Designing a nanobody against a Serratia helix-turn-helix transcriptional regulator

The target is a helix-turn-helix transcriptional regulator from Serratia, or possibly one domain of it: MTLISPGYPKGIIVKLYVYSRCSTLIIKAIACIAKAENVHCIDMGDVKNHDGSISSCHGEKDNDCMLIDMRVPDFEFFSSQHFFSMIYRCRIILMPDRFCLPLACCLKNYHANISVLPPFNSIEILKNNFQGIEWLPPGGMALSRSKVNVINDLLGEVSTTVSARKMGVSRKTVYSHRNVAFAKMGIKSKEDMLAKFFS

The starting binder is a nanobody (VHH) of 120 residues: QVQLVETGGGLVQAGGSLRLSCAASGNISSIYAMGWFRQAPGKQRELVAAISRGGIIRYADSVKGRFTISRDNTKGSVYLQMNSLKPEDTAVYYCAAVASDSDGSLGRYWGRGTQVTVSS

The starting site centres on the target's C-terminal helical region. Target F198 is surrounded by binder A33 (CDR1), F37 (framework), A50 (CDR2), and A96, V98 and R108 (CDR3). From CDR2, I56 rests against target K190 and L194, while R53 and R58 form salt bridges with target E76 and D192, respectively. Numbering is sequential along each chain and follows no antibody scheme. Every structure and binding outcome here is computed rather than measured. Each candidate is built on the running best, initially the starting design, and compared with it.

1. Swapping I57M in CDR2 and G104Y in CDR3 makes predicted binding much weaker. Binder I57 only grazes target E191 and L194, as G104 does target R21, D46 and N49. The candidate cannot be placed reliably, so its contacts are unknown and neither swap can be singled out.

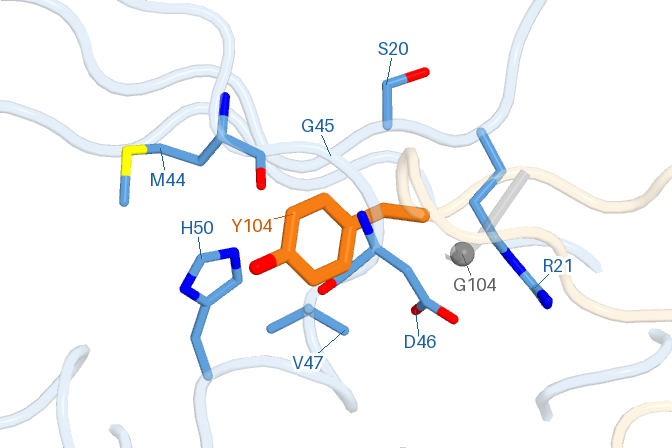
G104Y overlaid on the earlier pose, with the old residue in gray, the new side chain in orange and target residues, including R21, D46 and H50, in blue. In every panel, a dashed line is a polar contact in that particular model; the text follows the consensus of the predictions, so the two can differ.

2. S105L, alone in CDR3, is predicted to be very harmful. The serine makes only glancing contact with target R21, and no dependable arrangement emerges with leucine. A larger, nonpolar side chain may not suit the loop in this setting.

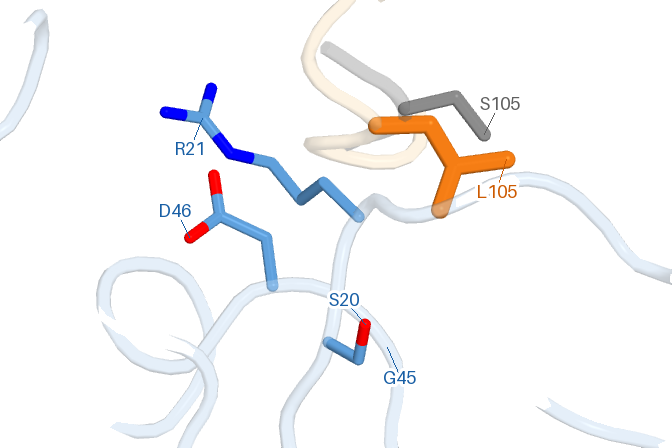
S105L overlaid on the earlier pose, near target R21 and D46.

3. With R58K in CDR2 and L106A in CDR3, predicted binding is reduced. Besides its salt bridge, binder R58 lies along target E191 and A195, while L106 meets target R21 and P73. The new geometry is uncertain, but lysine lacks arginine's broad charged head and alanine buries less surface than leucine, so either could contribute.

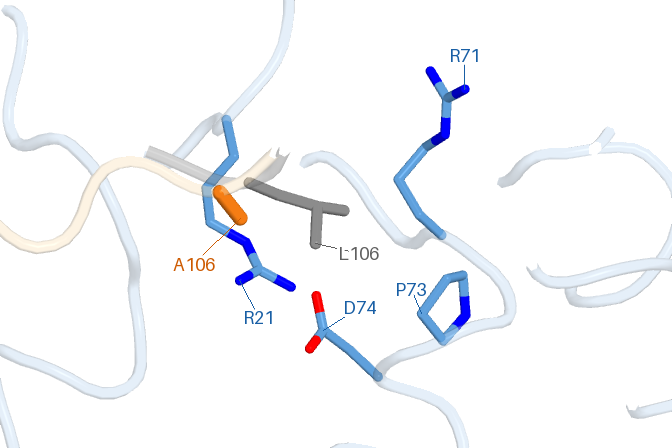
L106A overlaid on the earlier pose, near target R21 and P73.

4. The CDR3 swap R108F greatly reduces predicted binding. The arginine sits near the like charge of target R71, but also hydrogen-bonds to the target backbone at F197, F198 and S199. A phenylalanine side chain cannot make such bonds, which may be why the candidate finds no convincing placement.

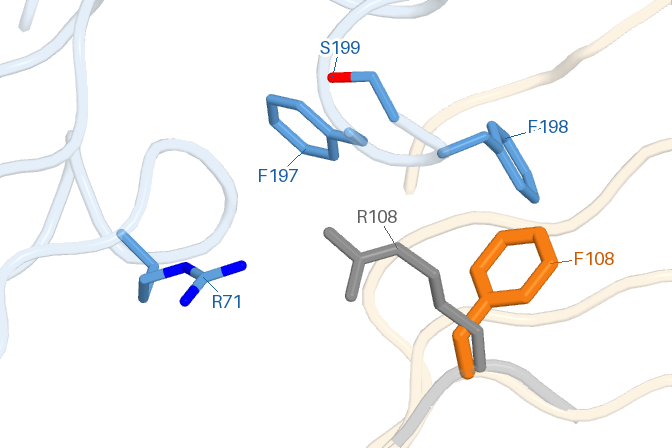
R108F overlaid on the earlier pose, near target R71, F198 and S199.

5. G54P in CDR2 leaves predicted binding much weaker. The glycine's faint contact with target E157 does not explain this, and the new complex is unresolved. Proline may forbid a backbone shape that the loop needs.

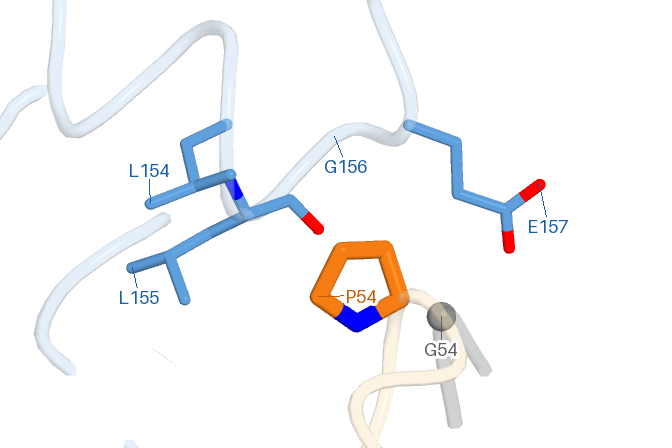
G54P overlaid on the earlier pose, near target L155 and E157.

6. Combining I51L in CDR2 with G104D and R108E in CDR3 is predicted to be very harmful. Binder I51 and G104 are marginal to the interface, whereas R108 bonds to the target backbone. Glutamate cannot replace arginine as a hydrogen-bond donor, a plausible cause, though the swaps come together and yield no trustworthy structure.

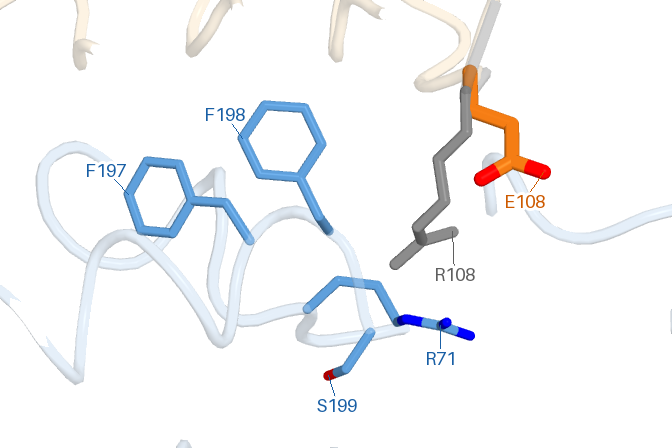
R108E overlaid on the earlier pose, near target R71, F197 and S199.

7. After I57F in CDR2 and S105N in CDR3, predicted binding is weaker. Both original residues only skim the target, and the candidate's position is uncertain. The contacts offer no explanation.

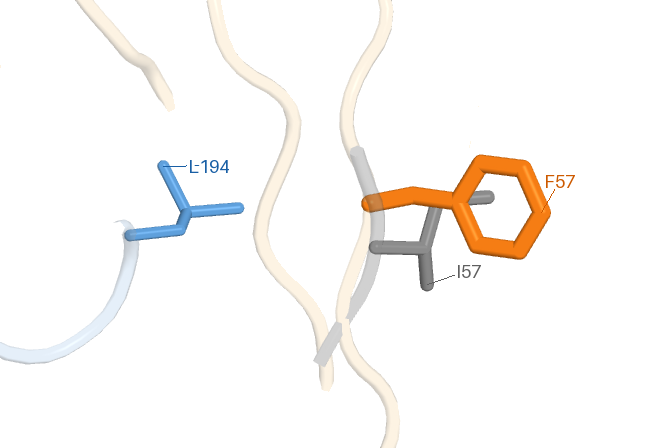
I57F beside target L194.

8. I56V in CDR2, with L106M and R108N in CDR3, sharply reduces predicted binding. Each swap alters a residue that engages the target. No reliable complex emerges, but valine might fall short of target K190 and L194, or asparagine of the target's terminal backbone.

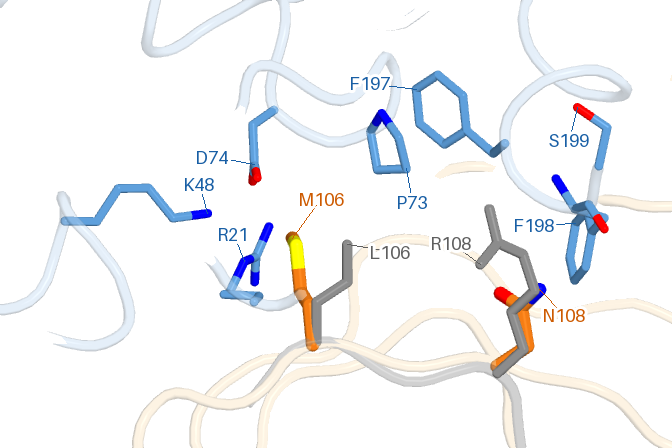
R108N and L106M overlaid on the earlier pose, near target R21, P73 and F198.

9. With S100R in CDR3, predicted binding is improved. The serine hardly reaches target R21, whereas arginine forms salt bridges with target D74 and E76, apparently outweighing the nearby positive charge of target K48. Binder Y32 moves a hydrogen bond from target K48 to E76, and binder S52 and the G54 backbone gain bonds to target E157. Binder R53 loses its salt bridge, and I56 its contact with target L194. This candidate becomes the running best.

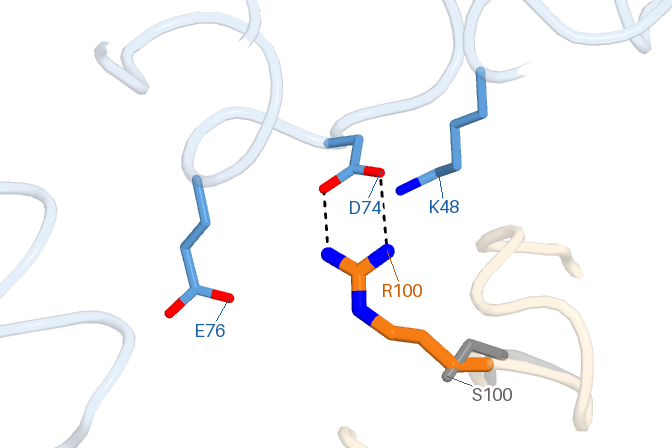
S100R near target K48, D74 and E76, with the old binder overlaid on the new pose.

10. A33N, R58F and R100L, one in each CDR, make predicted binding much weaker. The binder shifts, with N33 still against target F198, F58 against target E191 and L194, and L100 against target C22. The salt bridges to target D74, E76 and D192 disappear, as do the recently gained hydrogen bonds. Nonpolar side chains are probably poor partners for these acidic patches, although A33N may also contribute.

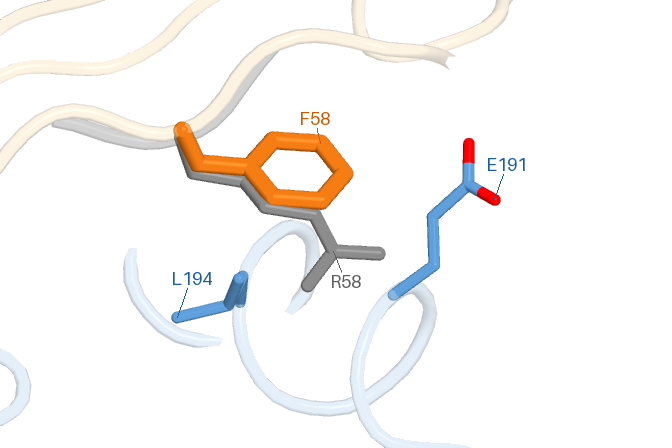
R58F near target E191 and L194, with the old binder overlaid on the new pose.

11. Y32V, I57K and R108K, again one per CDR, are together predicted to be very harmful. Valine lacks the hydroxyl and ring with which binder Y32 engages target E76 and F197. Lysine may also fit less well than R108 against target P73, F198 and S199. Without a credible placement, the cause stays open.

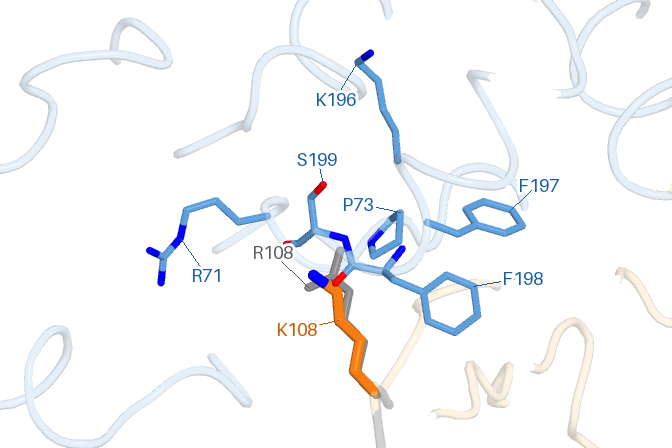
R108K overlaid on the earlier pose, near target P73, F197 and F198.

12. Pairing S52K in CDR2 with A96Y in CDR3 greatly reduces predicted binding. Binder S52 hydrogen-bonds to target E157, and A96 sits against target F198. Both replacements are much larger, so crowding is plausible, but the modelled complex is too uncertain to show it.

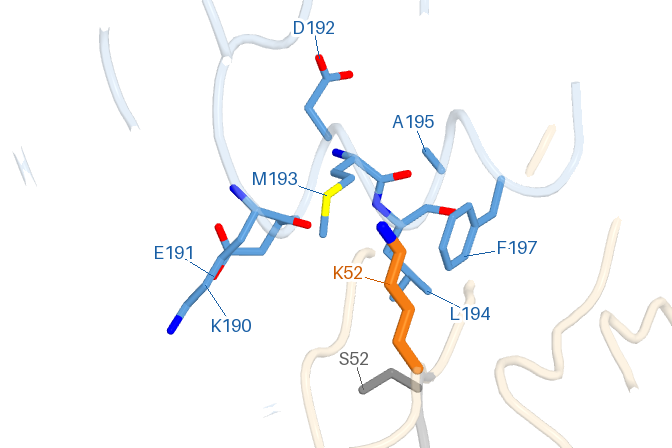
S52K overlaid on the earlier pose, near target K190, E191 and L194.

13. D103W, S105L and R108L, all in CDR3, make predicted binding much stronger. The binder settles differently. Where D103 has no lasting contact, W103 nestles against target Y19, M44, I54 and C57, and its backbone bonds to target H82. Binder position 105 trades target R21 and D46 for the rings of Y19 and F77. Binder L108 keeps contact with target F198 but loses the bond to the target backbone, and binder D101 now engages target Y19. Burial of nonpolar surface probably drives the gain. Since S105L alone is predicted to be very harmful in candidate 2, its effect may depend on its neighbours. All three swaps enter the running best.

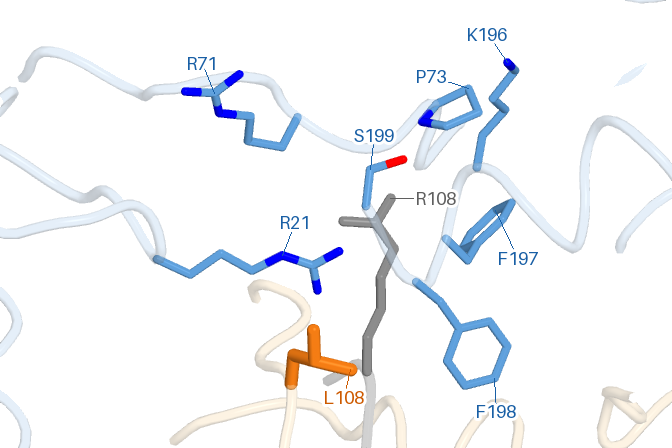
R108L near target P73, F197, F198 and S199.

14. Adding G104A and G107N in CDR3 improves predicted binding. Binder G104 only brushes target D74 and F77, while alanine rests against the F77 ring. Binder N107 remains peripheral, near target Y19 and R21. Binder S102 gains a hydrogen bond to target H50, and W103 reaches target V47. The added methyl group, or a stiffer loop with fewer glycines, could be responsible. Both swaps are carried forward.

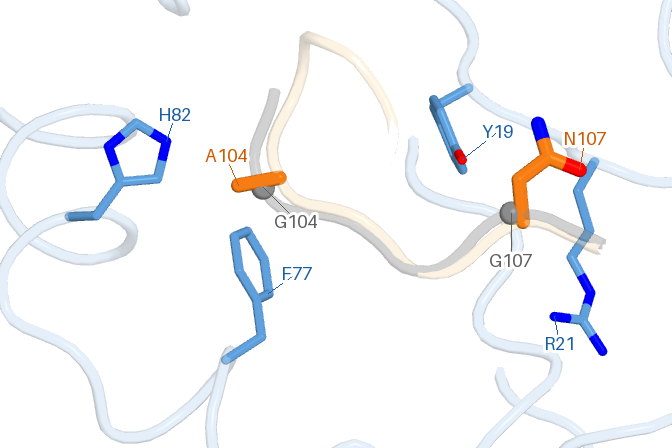
G104A and G107N near target Y19, R21, F77 and H82.

15. With L105I and L106Y in CDR3, predicted binding is weaker. Binder I105 keeps target Y19 but loses F77. Binder Y106 retains its backbone bond to target R21 and its contact with F197, but exchanges target V72 and D74 for P73. The bond from binder S102 to target H50 also goes. Leucine's shape seems to fit better at one or both positions.

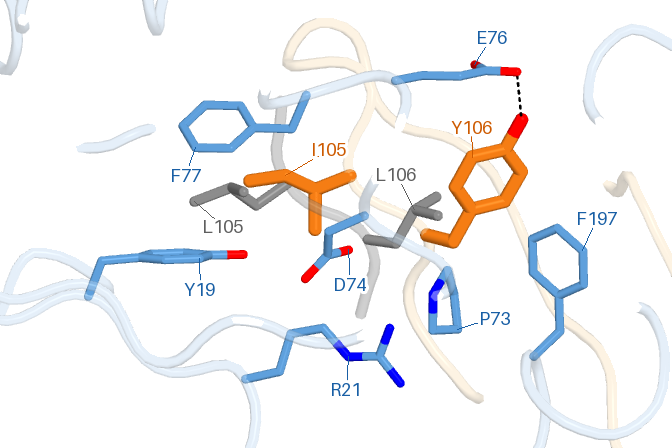
L105I and L106Y near target Y19, P73, F77 and F197.

16. L108R, which restores the original CDR3 residue, is predicted to be very harmful. Arginine touches target F198, as leucine does, and adds bonds to the target backbone at F197 and S199. Yet binder W103 loses target V47 and its bond to the M44 backbone, and binder S102 loses its bond to target H50. This single swap shows that L108 matters in the remodelled loop, perhaps by letting the loop's tip settle.

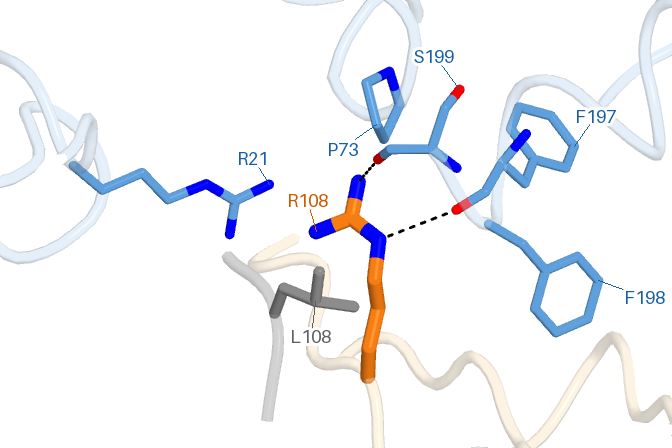
L108R near target F197, F198 and S199.

17. D101S in CDR3 reduces predicted binding. The aspartate lies against target Y19 and hydrogen-bonds to it, whereas serine makes no persistent contact. Binder S102 and L106 lose their bonds to target H50 and R21, and W103 loses target V47. The longer, charged side chain may help hold the loop in place.

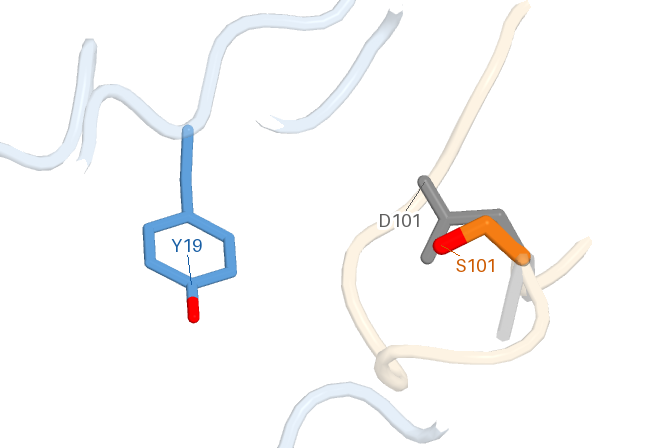
D101S beside target Y19.

The best design overall is candidate 14, carrying S100R, D103W, G104A, S105L, G107N and R108L. Its interface is modelled with confidence, and its predicted binding is much stronger than that of the starting design.

Its sequence is: QVQLVETGGGLVQAGGSLRLSCAASGNISSIYAMGWFRQAPGKQRELVAAISRGGIIRYADSVKGRFTISRDNTKGSVYLQMNSLKPEDTAVYYCAAVARDSWALLNLYWGRGTQVTVSS

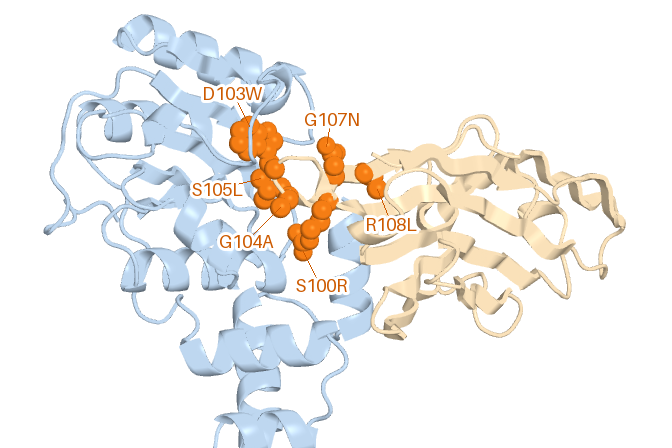
The whole final complex, with the target in pale blue, the binder in pale orange and the side chains that differ from the start as orange spheres.

The predictions favor a binder that encloses target F198 with nonpolar side chains, here A33, F37, A50, A96, V98 and L108, while binder Y32 covers target F197 and I56 covers target L194. They also favor arginines facing the acidic patches: binder R58 for target D192, and R100 for target D74 and E76.

In CDR3, they favor reaching the largely nonpolar surface around target Y19, M44, V47, I54 and F77, with a large aromatic at binder position 103, a small alanine at 104 and leucine at 105. Binder L106 lies against target V72, D74 and F197, and the polar D101 and S102 bond to target Y19 and H50.

The models argue against proline at binder position 54, serine at 101, and arginine at 108 once the loop is remodelled. Being nonpolar may not suffice at 108, since phenylalanine is predicted to be very harmful in the starting loop. With less certainty, because the swaps come in groups, they discourage bulk at 52 and 96, and replacing Y32, the salt-bridging arginines or the leucines at 105 and 106. These preferences are best taken together, since a swap predicted to be harmful alone can belong to a favorable combination.